Mutating a nanobody against a winged helix-turn-helix domain

The surface this nanobody covers belongs to a winged helix-turn-helix domain-containing protein from the TACK group of archaea. It is built from helices, strands and loops, and it mixes hydrophobic side chains with charged ones. The structures and binding outcomes here are all computed predictions, with no affinity measurements behind them.

Target sequence: MPRRKTESEKRAERQMTLMQRANLVCDTVRKYGRIRIEKLARVTGLSPYQIVVAWRAVEDDIQDIGFTEDGWFFVLSKYRKQAMEEAEKAEKLKEVEE

Starting nanobody: QVQLVESGGGLVQAGGSLRLSCAASGITIFIYDMAWYRQDPGKQRALVARINVEGSTDYDDSVKGRFTISRDNAKNTVHLQMNSLKPEDTAVYYCNAWSLISKKDYWGQGTQVTVSS

Predicted structure:
């Protein structure tokens, strides 16, 4: 039988999972450029609550992603070019280090 | 433009049933906690029932077992099934949408429910 988790371990798992979900949400939005929240839920496997809570946890720190009340997440146009340049730079650094 | 439009209110005898509907536009209810509130003359709106984005429900004690809130995300609608109605259920009922993301409330115009003896 699996070991019963303590309250401290349960708390730590929730914190890690929340930030992992937030990263997944943001990475997925950046991959698609814009995405319906219903599709975001399908492709990530996250529930609507999990998406909303994860987004709330990071929204003040995330500058390149917007949300509309009718259900769109999207990369803000003023940061879209910067995001593409950063992805290209990261790809070049990965090639050098390999 | 966000709109919540209630329907299904009316006059019904005590012991009867009504089904209220709330049609939303300008938002996707998929990410909203939805609720029904009631308002009596001269009072603030009071929570009757709510249903969160995952389908969990909460009810005022006075309506437990008689009222059922439900959501249909595909049709962008919320319903309140009102059974075993009592005269004290007489009020204007409002649909409410609350975004966990924007922390904004949206309200419908209300629908009158009148329960006669």
């Amino acid at each position: 039988m699996p070991r019963r988790k303590t309250e401290s371990e349960k708390r730590a798992e929730r914190q890690m999972t929340l930030m992992q979900r937030a990263n997944l949400v943001c990475d997925t939005v950046r991959k698609y450029g814009r995405i319906r929240i219903e599709k975001l839920a399908r492709v990530t496997g996250l529930s609507p609550y999990q998406i909303v809570v994860a987004w709330r946890a990071v929204e003040d720190d995330i500058q390149d992603i917007g949300f509309t009340e009718d259900g769109w997440f999207f990369v803000l146009s003023k940061y879209r070019k910067q995001a593409m340049e950063e992805a290209e730079k990261a790809e070049k650094l990965k090639e050098v280090e390999e | 433009q966000v709109q919540l439009v209630e329907s299904g209110g009316g006059l019904v005898q005590a012991g009867g049933s009504l089904r209220l509907s709330c049609a939303a536009s300008g938002i996707t209810i998929f990410i909203y906690d939805m609720a029904w509130y009631r308002q009596d003359p001269g009072k603030q709106r009071a929570l009757v029932a709510r249903i969160n984005v995952e389908g969990s429900t909460d009810y005022d004690d006075s309506v437990k077992g008689r009222f059922t809130i439900s959501r249909d995300n595909a049709k962008n609608t919320v319903h309140l099934q009102m059974n075993s109605l009592k005269p004290e259920d007489t009020a204007v009922y409002y649909c409410n949408a609350w975004s966990l993301i924007s922390k904004k409330d949206y309200w419908g115009q209300g629908t009158q429910v009148t329960v006669s003896s």

Residues are numbered sequentially along each chain, not by an antibody scheme. Each step mutates the nanobody and is compared with the baseline, the best design up to that point.

Q: Thr28 in CDR1 hydrogen-bonds to target Glu38, pairs its backbone with that of Glu69 and rests against Asp70. I'm tempted to drop Thr28Asn from the panel. Would that mean missing a better predicted binder?

A: No, drop it; predicted binding declines. The variant has no reliable pose from which to read contacts. Asparagine is also polar, but may fit less well without threonine's branched shape.

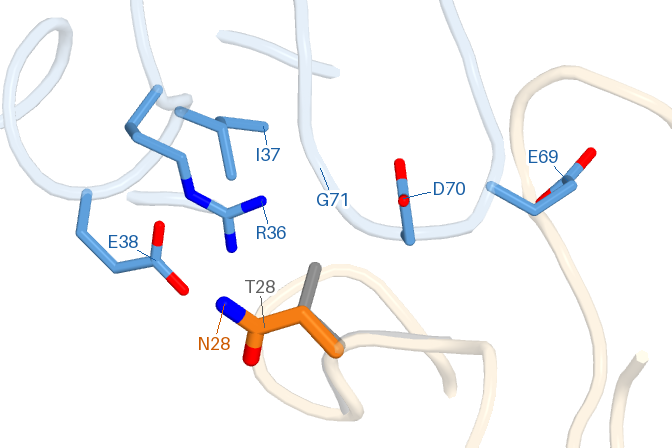
Thr28Asn near target Glu38, Glu69 and Asp70, with the old side chain gray, the new one orange and target residues blue. The close-ups each come from a single predicted structure, whose polar contacts are dashed; some don't hold up in repeat predictions, and the text doesn't count them.

Q: In CDR1, Phe30 lies against target Ile37, Glu38, Ala41 and Pro48, and Tyr32 hydrogen-bonds to Glu69. In CDR3, Ile101 contacts target Val52, Trp55 and Phe67. Is a variant combining Phe30Thr, Tyr32Arg and Ile101Phe predicted to bind more strongly than the baseline?

A: No, weaker, and its placement is uncertain. Losing Phe30's broad hydrophobic contact could contribute, but the three mutations cannot be judged separately.

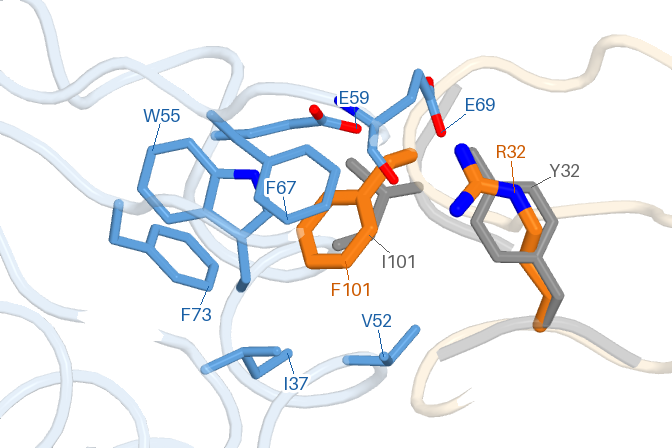
Ile101Phe and Tyr32Arg with target Val52, Trp55, Phe67 and Glu69.

Q: Ser99 in CDR3 hydrogen-bonds to target Glu69. Does Ser99Asp improve predicted binding?

A: No, it makes it worse, and no convincing pose emerges. A negative charge beside that glutamate probably replaces a hydrogen bond with repulsion.

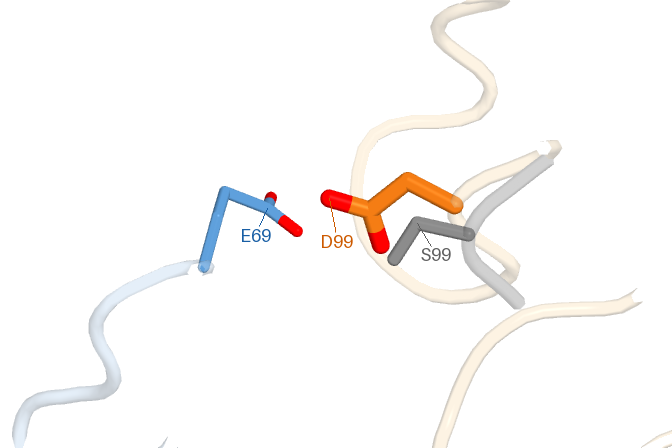
Ser99Asp beside target Glu69.

Q: Tyr32 leans on target Glu69 as well as hydrogen-bonding to it. Would you kindly tell me whether Tyr32Gly should bind more tightly or more loosely than the baseline?

A: More loosely, unfortunately, with no dependable predicted pose. Glycine has no side chain to supply either contact, and may also loosen CDR1.

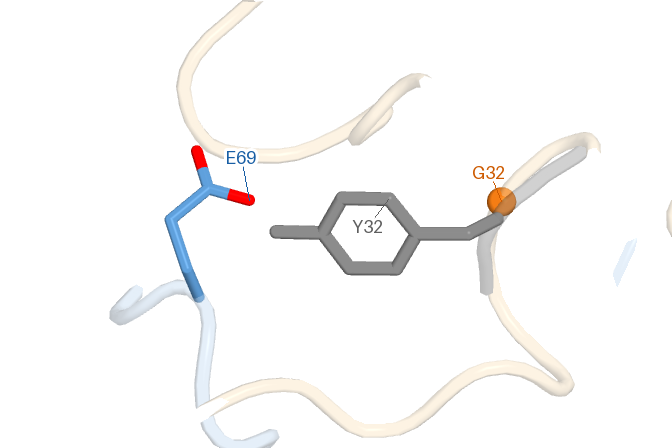
Tyr32Gly beside target Glu69.

Q: Ser102 in CDR3 also hydrogen-bonds to target Glu69. I'm tempted to skip Ser102Arg. Would I miss a better predicted binder?

A: Yes, keep it; it is predicted to bind better and becomes the baseline. Arg102 forms salt bridges with target Glu59 and Glu69, so complementary charge is the likely reason. Meanwhile, the nanobody's Tyr106 gains a hydrogen bond to Glu69 and Ser99 loses its own.

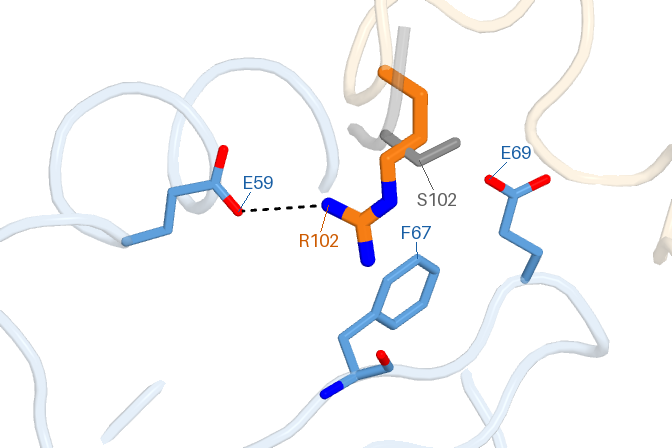
Ser102Arg with target Glu59, Phe67 and Glu69.

Q: Ile101 sits against target Val52, Trp55 and Phe67. Is the Ile101Tyr variant a stronger predicted binder than the baseline?

A: Yes, stronger, and it is carried forward. Tyrosine keeps those partners, reaches target Arg56 and Glu59, and hydrogen-bonds to Glu59. A ring with a polar tip seems to suit this hydrophobic patch with a charged rim. The gain comes even though the nanobody's Ile31 loses touch with target Ile37, and its Val53 and Glu54 stop packing against Tyr49.

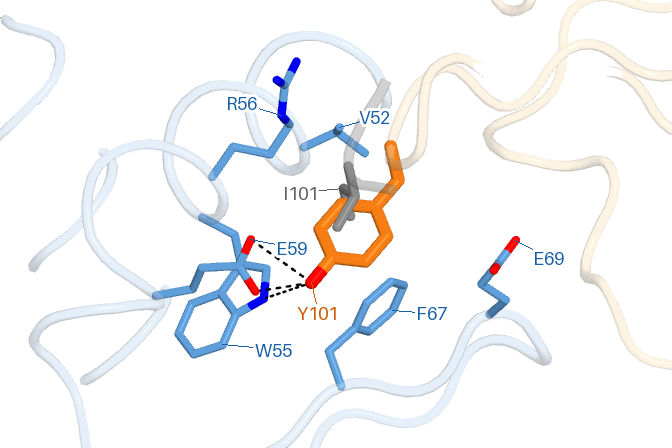
Ile101Tyr among target Val52, Trp55, Arg56, Glu59 and Phe67.

Q: Gly26 in CDR1 only grazes target Glu69 and Asp70. Does Gly26Asp improve predicted binding?

A: Yes, and it joins the baseline. Asp26 is just as peripheral, and the nanobody's Tyr106 loses its hydrogen bond to Glu69, so the contacts do not explain the gain.

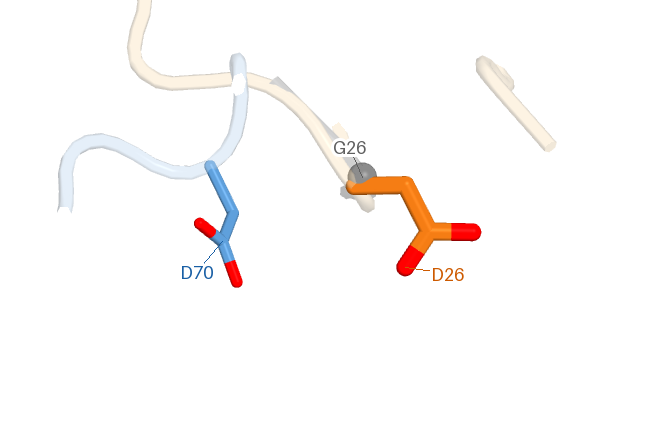
Gly26Asp near target Asp70.

Q: Ile31 in CDR1 nestles against target Val52 and Phe67. Could you tell me whether Ile31Trp is expected to bind more tightly or more loosely than the baseline?

A: Far more loosely, and the nanobody no longer settles into a credible pose. Tryptophan is hydrophobic too, but probably too bulky for this space.

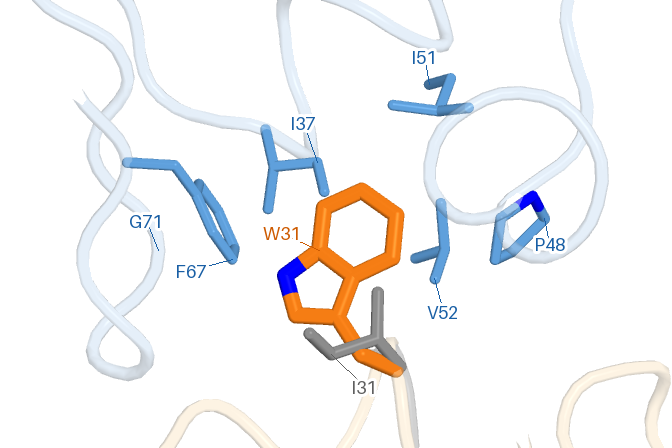
Ile31Trp among target Ile37, Pro48, Val52 and Phe67.

Q: Thr28 retains its bonds to target Glu38 and Glu69 and now touches Gly71 as well as Asp70. If I drop Thr28Asp, do I miss a better predicted binder?

A: No, drop it; predicted binding falls steeply and the pose is uncertain. Aspartate would bring a negative charge among acidic target residues, and it lacks the hydroxyl that can donate a hydrogen bond to Glu38.

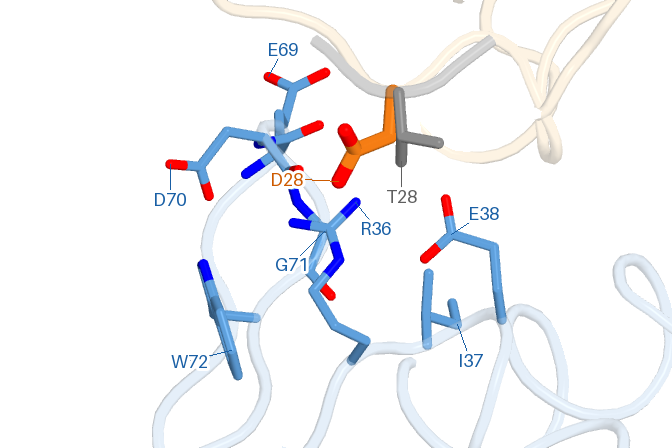
Thr28Asp near target Glu38, Glu69, Asp70 and Gly71.

Q: In CDR3, Ser99 and Tyr106 now only brush target Glu69, while Arg102 lies against it in a salt bridge. Is a variant with Ser99Gly, Arg102Ser and Tyr106Arg a stronger predicted binder than the baseline?

A: Yes, stronger, and all three mutations are carried forward. Arg106 takes over the salt bridge to Glu69, Ser102 hardly reaches that residue, and Gly99 makes no lasting target contact. The charge may be better placed at 106, or glycine may ease the loop's shape, but this step cannot credit any one mutation.

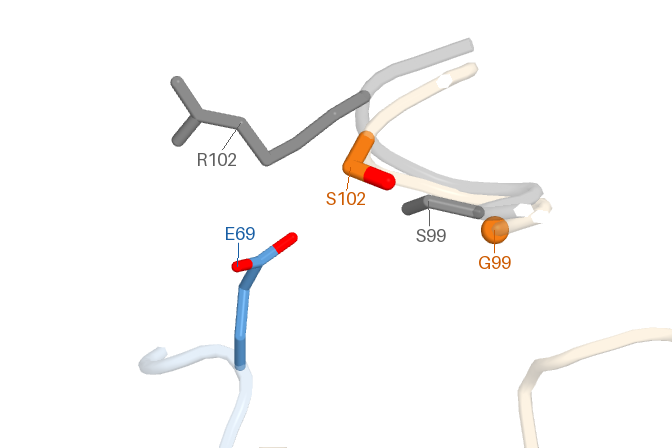
Arg102Ser and Ser99Gly near target Glu69.

Q: Val53 in CDR2 now rests on target Pro48. Does Val53Ile improve predicted binding?

A: No, it's roughly neutral, so valine stays. Isoleucine touches the same proline, and its extra carbon apparently finds nothing more to cover.

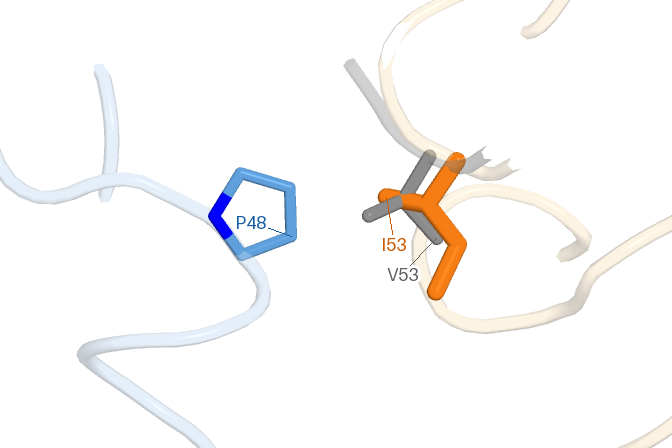
Val53Ile beside target Pro48.

Q: Leu100 in CDR3 contacts target Tyr49 and Val52. Would you be so kind as to say whether Leu100Ile should bind more tightly or more loosely than the baseline?

A: Neither; it is predicted to bind about as well, and leucine stays. Isoleucine keeps both partners and adds target Pro48, which suggests that this hydrophobic spot accepts either shape.

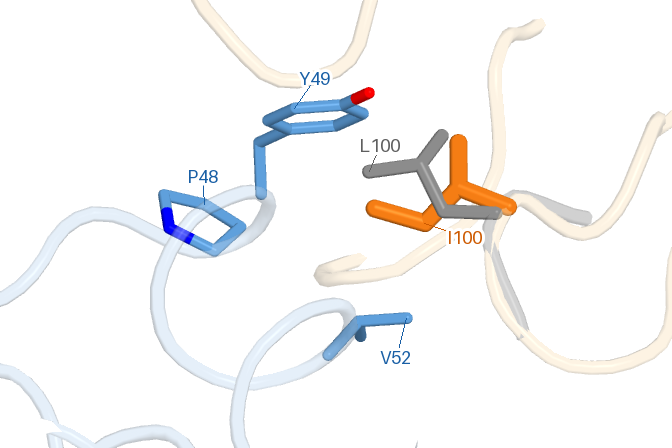
Leu100Ile with target Pro48, Tyr49 and Val52.

Q: Tyr101 lies against target Val52, Trp55, Arg56, Glu59, Phe67 and Glu69, hydrogen-bonding to Glu59 and making a backbone hydrogen bond with Arg56. I'm tempted to leave out Tyr101Phe. Would that cost me a better predicted binder?

A: No, leave it out; predicted binding declines sharply. Phenylalanine preserves the backbone bond and most of the packing, but loses the hydrogen bond to Glu59 and the contact with Glu69. Since the two residues differ only by a hydroxyl, that group appears central to tyrosine's advantage.

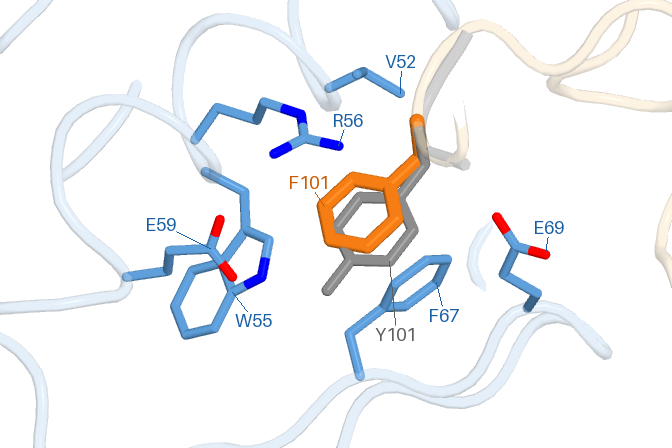
Tyr101Phe among target Val52, Trp55, Arg56, Glu59, Phe67 and Glu69.

Q: Thr28 still bonds to target Glu38 and the Glu69 backbone, and touches Asp70 and Gly71. With the rest of the nanobody changed, is Thr28Asn now a stronger predicted binder than the baseline?

A: No, much weaker. This time there is a pose, and asparagine makes the same contacts as threonine, so they do not account for the loss. Threonine's branched side chain may hold the loop in a more suitable shape.

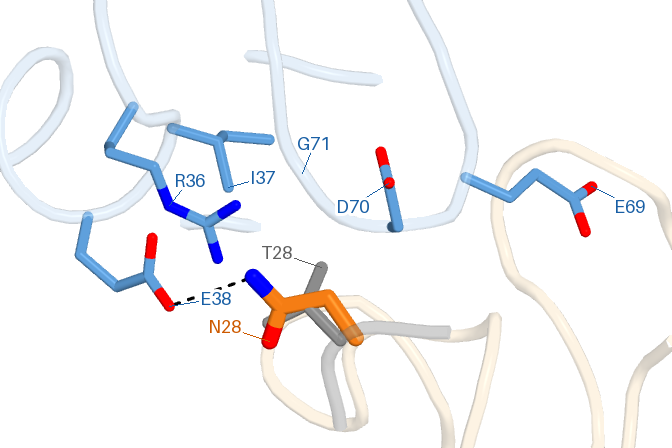
Thr28Asn with target Glu38, Glu69, Asp70 and Gly71.

Q: Phe30 covers target Ile37, Glu38, Ala41 and Pro48. Does Phe30Leu improve predicted binding?

A: No, it makes it worse. Leucine keeps Glu38 and Pro48 but misses Ile37 and Ala41. Elsewhere on the nanobody, Thr28 loses its hydrogen bond to target Glu38, Val53 leaves Pro48 and Leu100 leaves Val52. The ring probably both fills this patch and helps seat the neighboring loops.

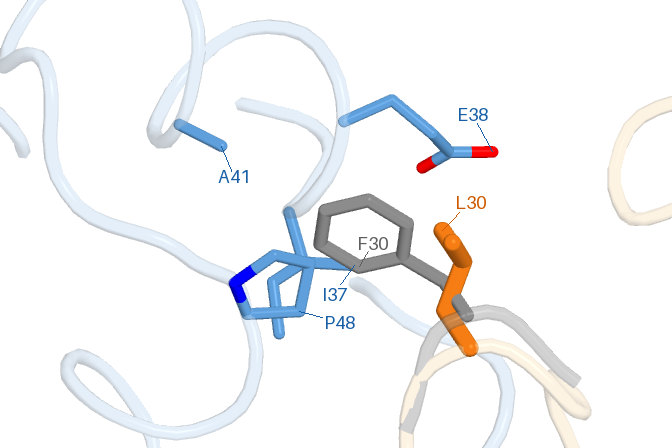
Phe30Leu against target Ile37, Glu38, Ala41 and Pro48.

Q: Asp26 makes only glancing contact with target Glu69 and Asp70. Please tell me, is the reversion Asp26Gly expected to bind more tightly or more loosely than the baseline?

A: Neither; it should bind about as well, so aspartate stays. Glycine is equally marginal to the interface. The earlier benefit of aspartate may have depended on the CDR3 sequence of that baseline.

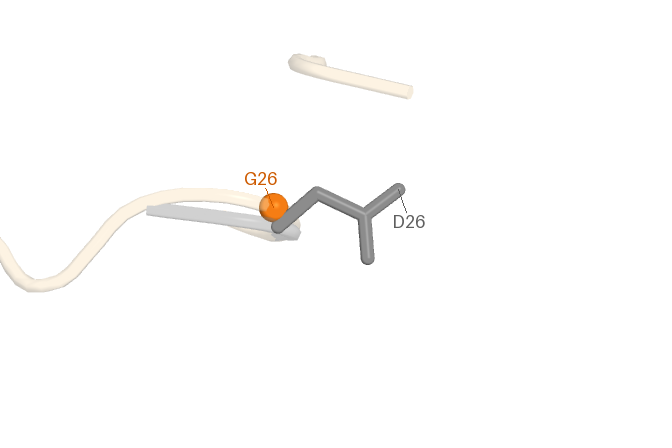
Asp26Gly, with no target residue near enough to be drawn.

Q: Ile31 remains against target Val52 and Phe67. I'm tempted to drop Ile31Phe. Would that mean missing a better predicted binder?

A: No, drop it; predicted binding is far worse, with no trustworthy pose. As with tryptophan, an aromatic ring seems too large for the space that isoleucine occupies.

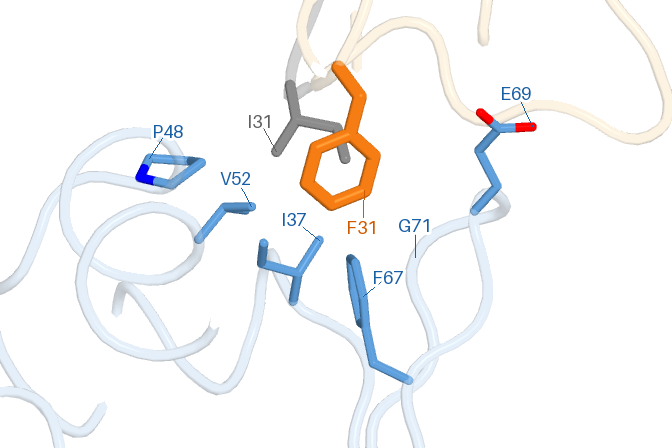
Ile31Phe among target Ile37, Pro48, Val52 and Phe67.

The best design overall carries Gly26Asp, Ser99Gly, Ile101Tyr and Tyr106Arg, with position 102 back at its original serine. It is predicted to bind far better than the starting nanobody, and its interface is modelled with confidence.

Final nanobody: QVQLVESGGGLVQAGGSLRLSCAASDITIFIYDMAWYRQDPGKQRALVARINVEGSTDYDDSVKGRFTISRDNAKNTVHLQMNSLKPEDTAVYYCNAWGLYSKKDRWGQGTQVTVSS

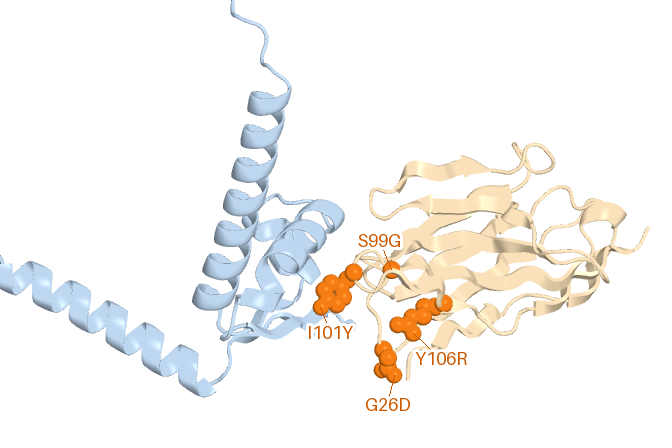
The final complex, with the target pale blue, the nanobody pale orange and side chains that differ from the start shown as orange spheres.

On the target's hydrophobic surface, the predictions favor side chains matched to the space available. Nanobody position 30 prefers phenylalanine's broad ring over target Ile37, Ala41 and Pro48, while position 31 prefers compact isoleucine against Val52 and Phe67. Position 101 favors tyrosine, with its ring on target Val52, Trp55 and Phe67 and its hydroxyl reaching Glu59. Positions 53 and 100 tolerate a similar aliphatic residue, and position 26 takes glycine or aspartate about equally in the final design.

Around the target's acidic residues, the predictions favor hydrogen-bond donors and positive charge: nanobody Thr28 at Glu38 and the Glu69 backbone, Tyr32 at Glu69, and a CDR3 arginine, here at 106, in a salt bridge with Glu69. They argue against aspartate at 28 or 99, asparagine at 28, aromatic bulk at 31, shrinking the side chains at 30 or 32, and removing the hydroxyl at 101.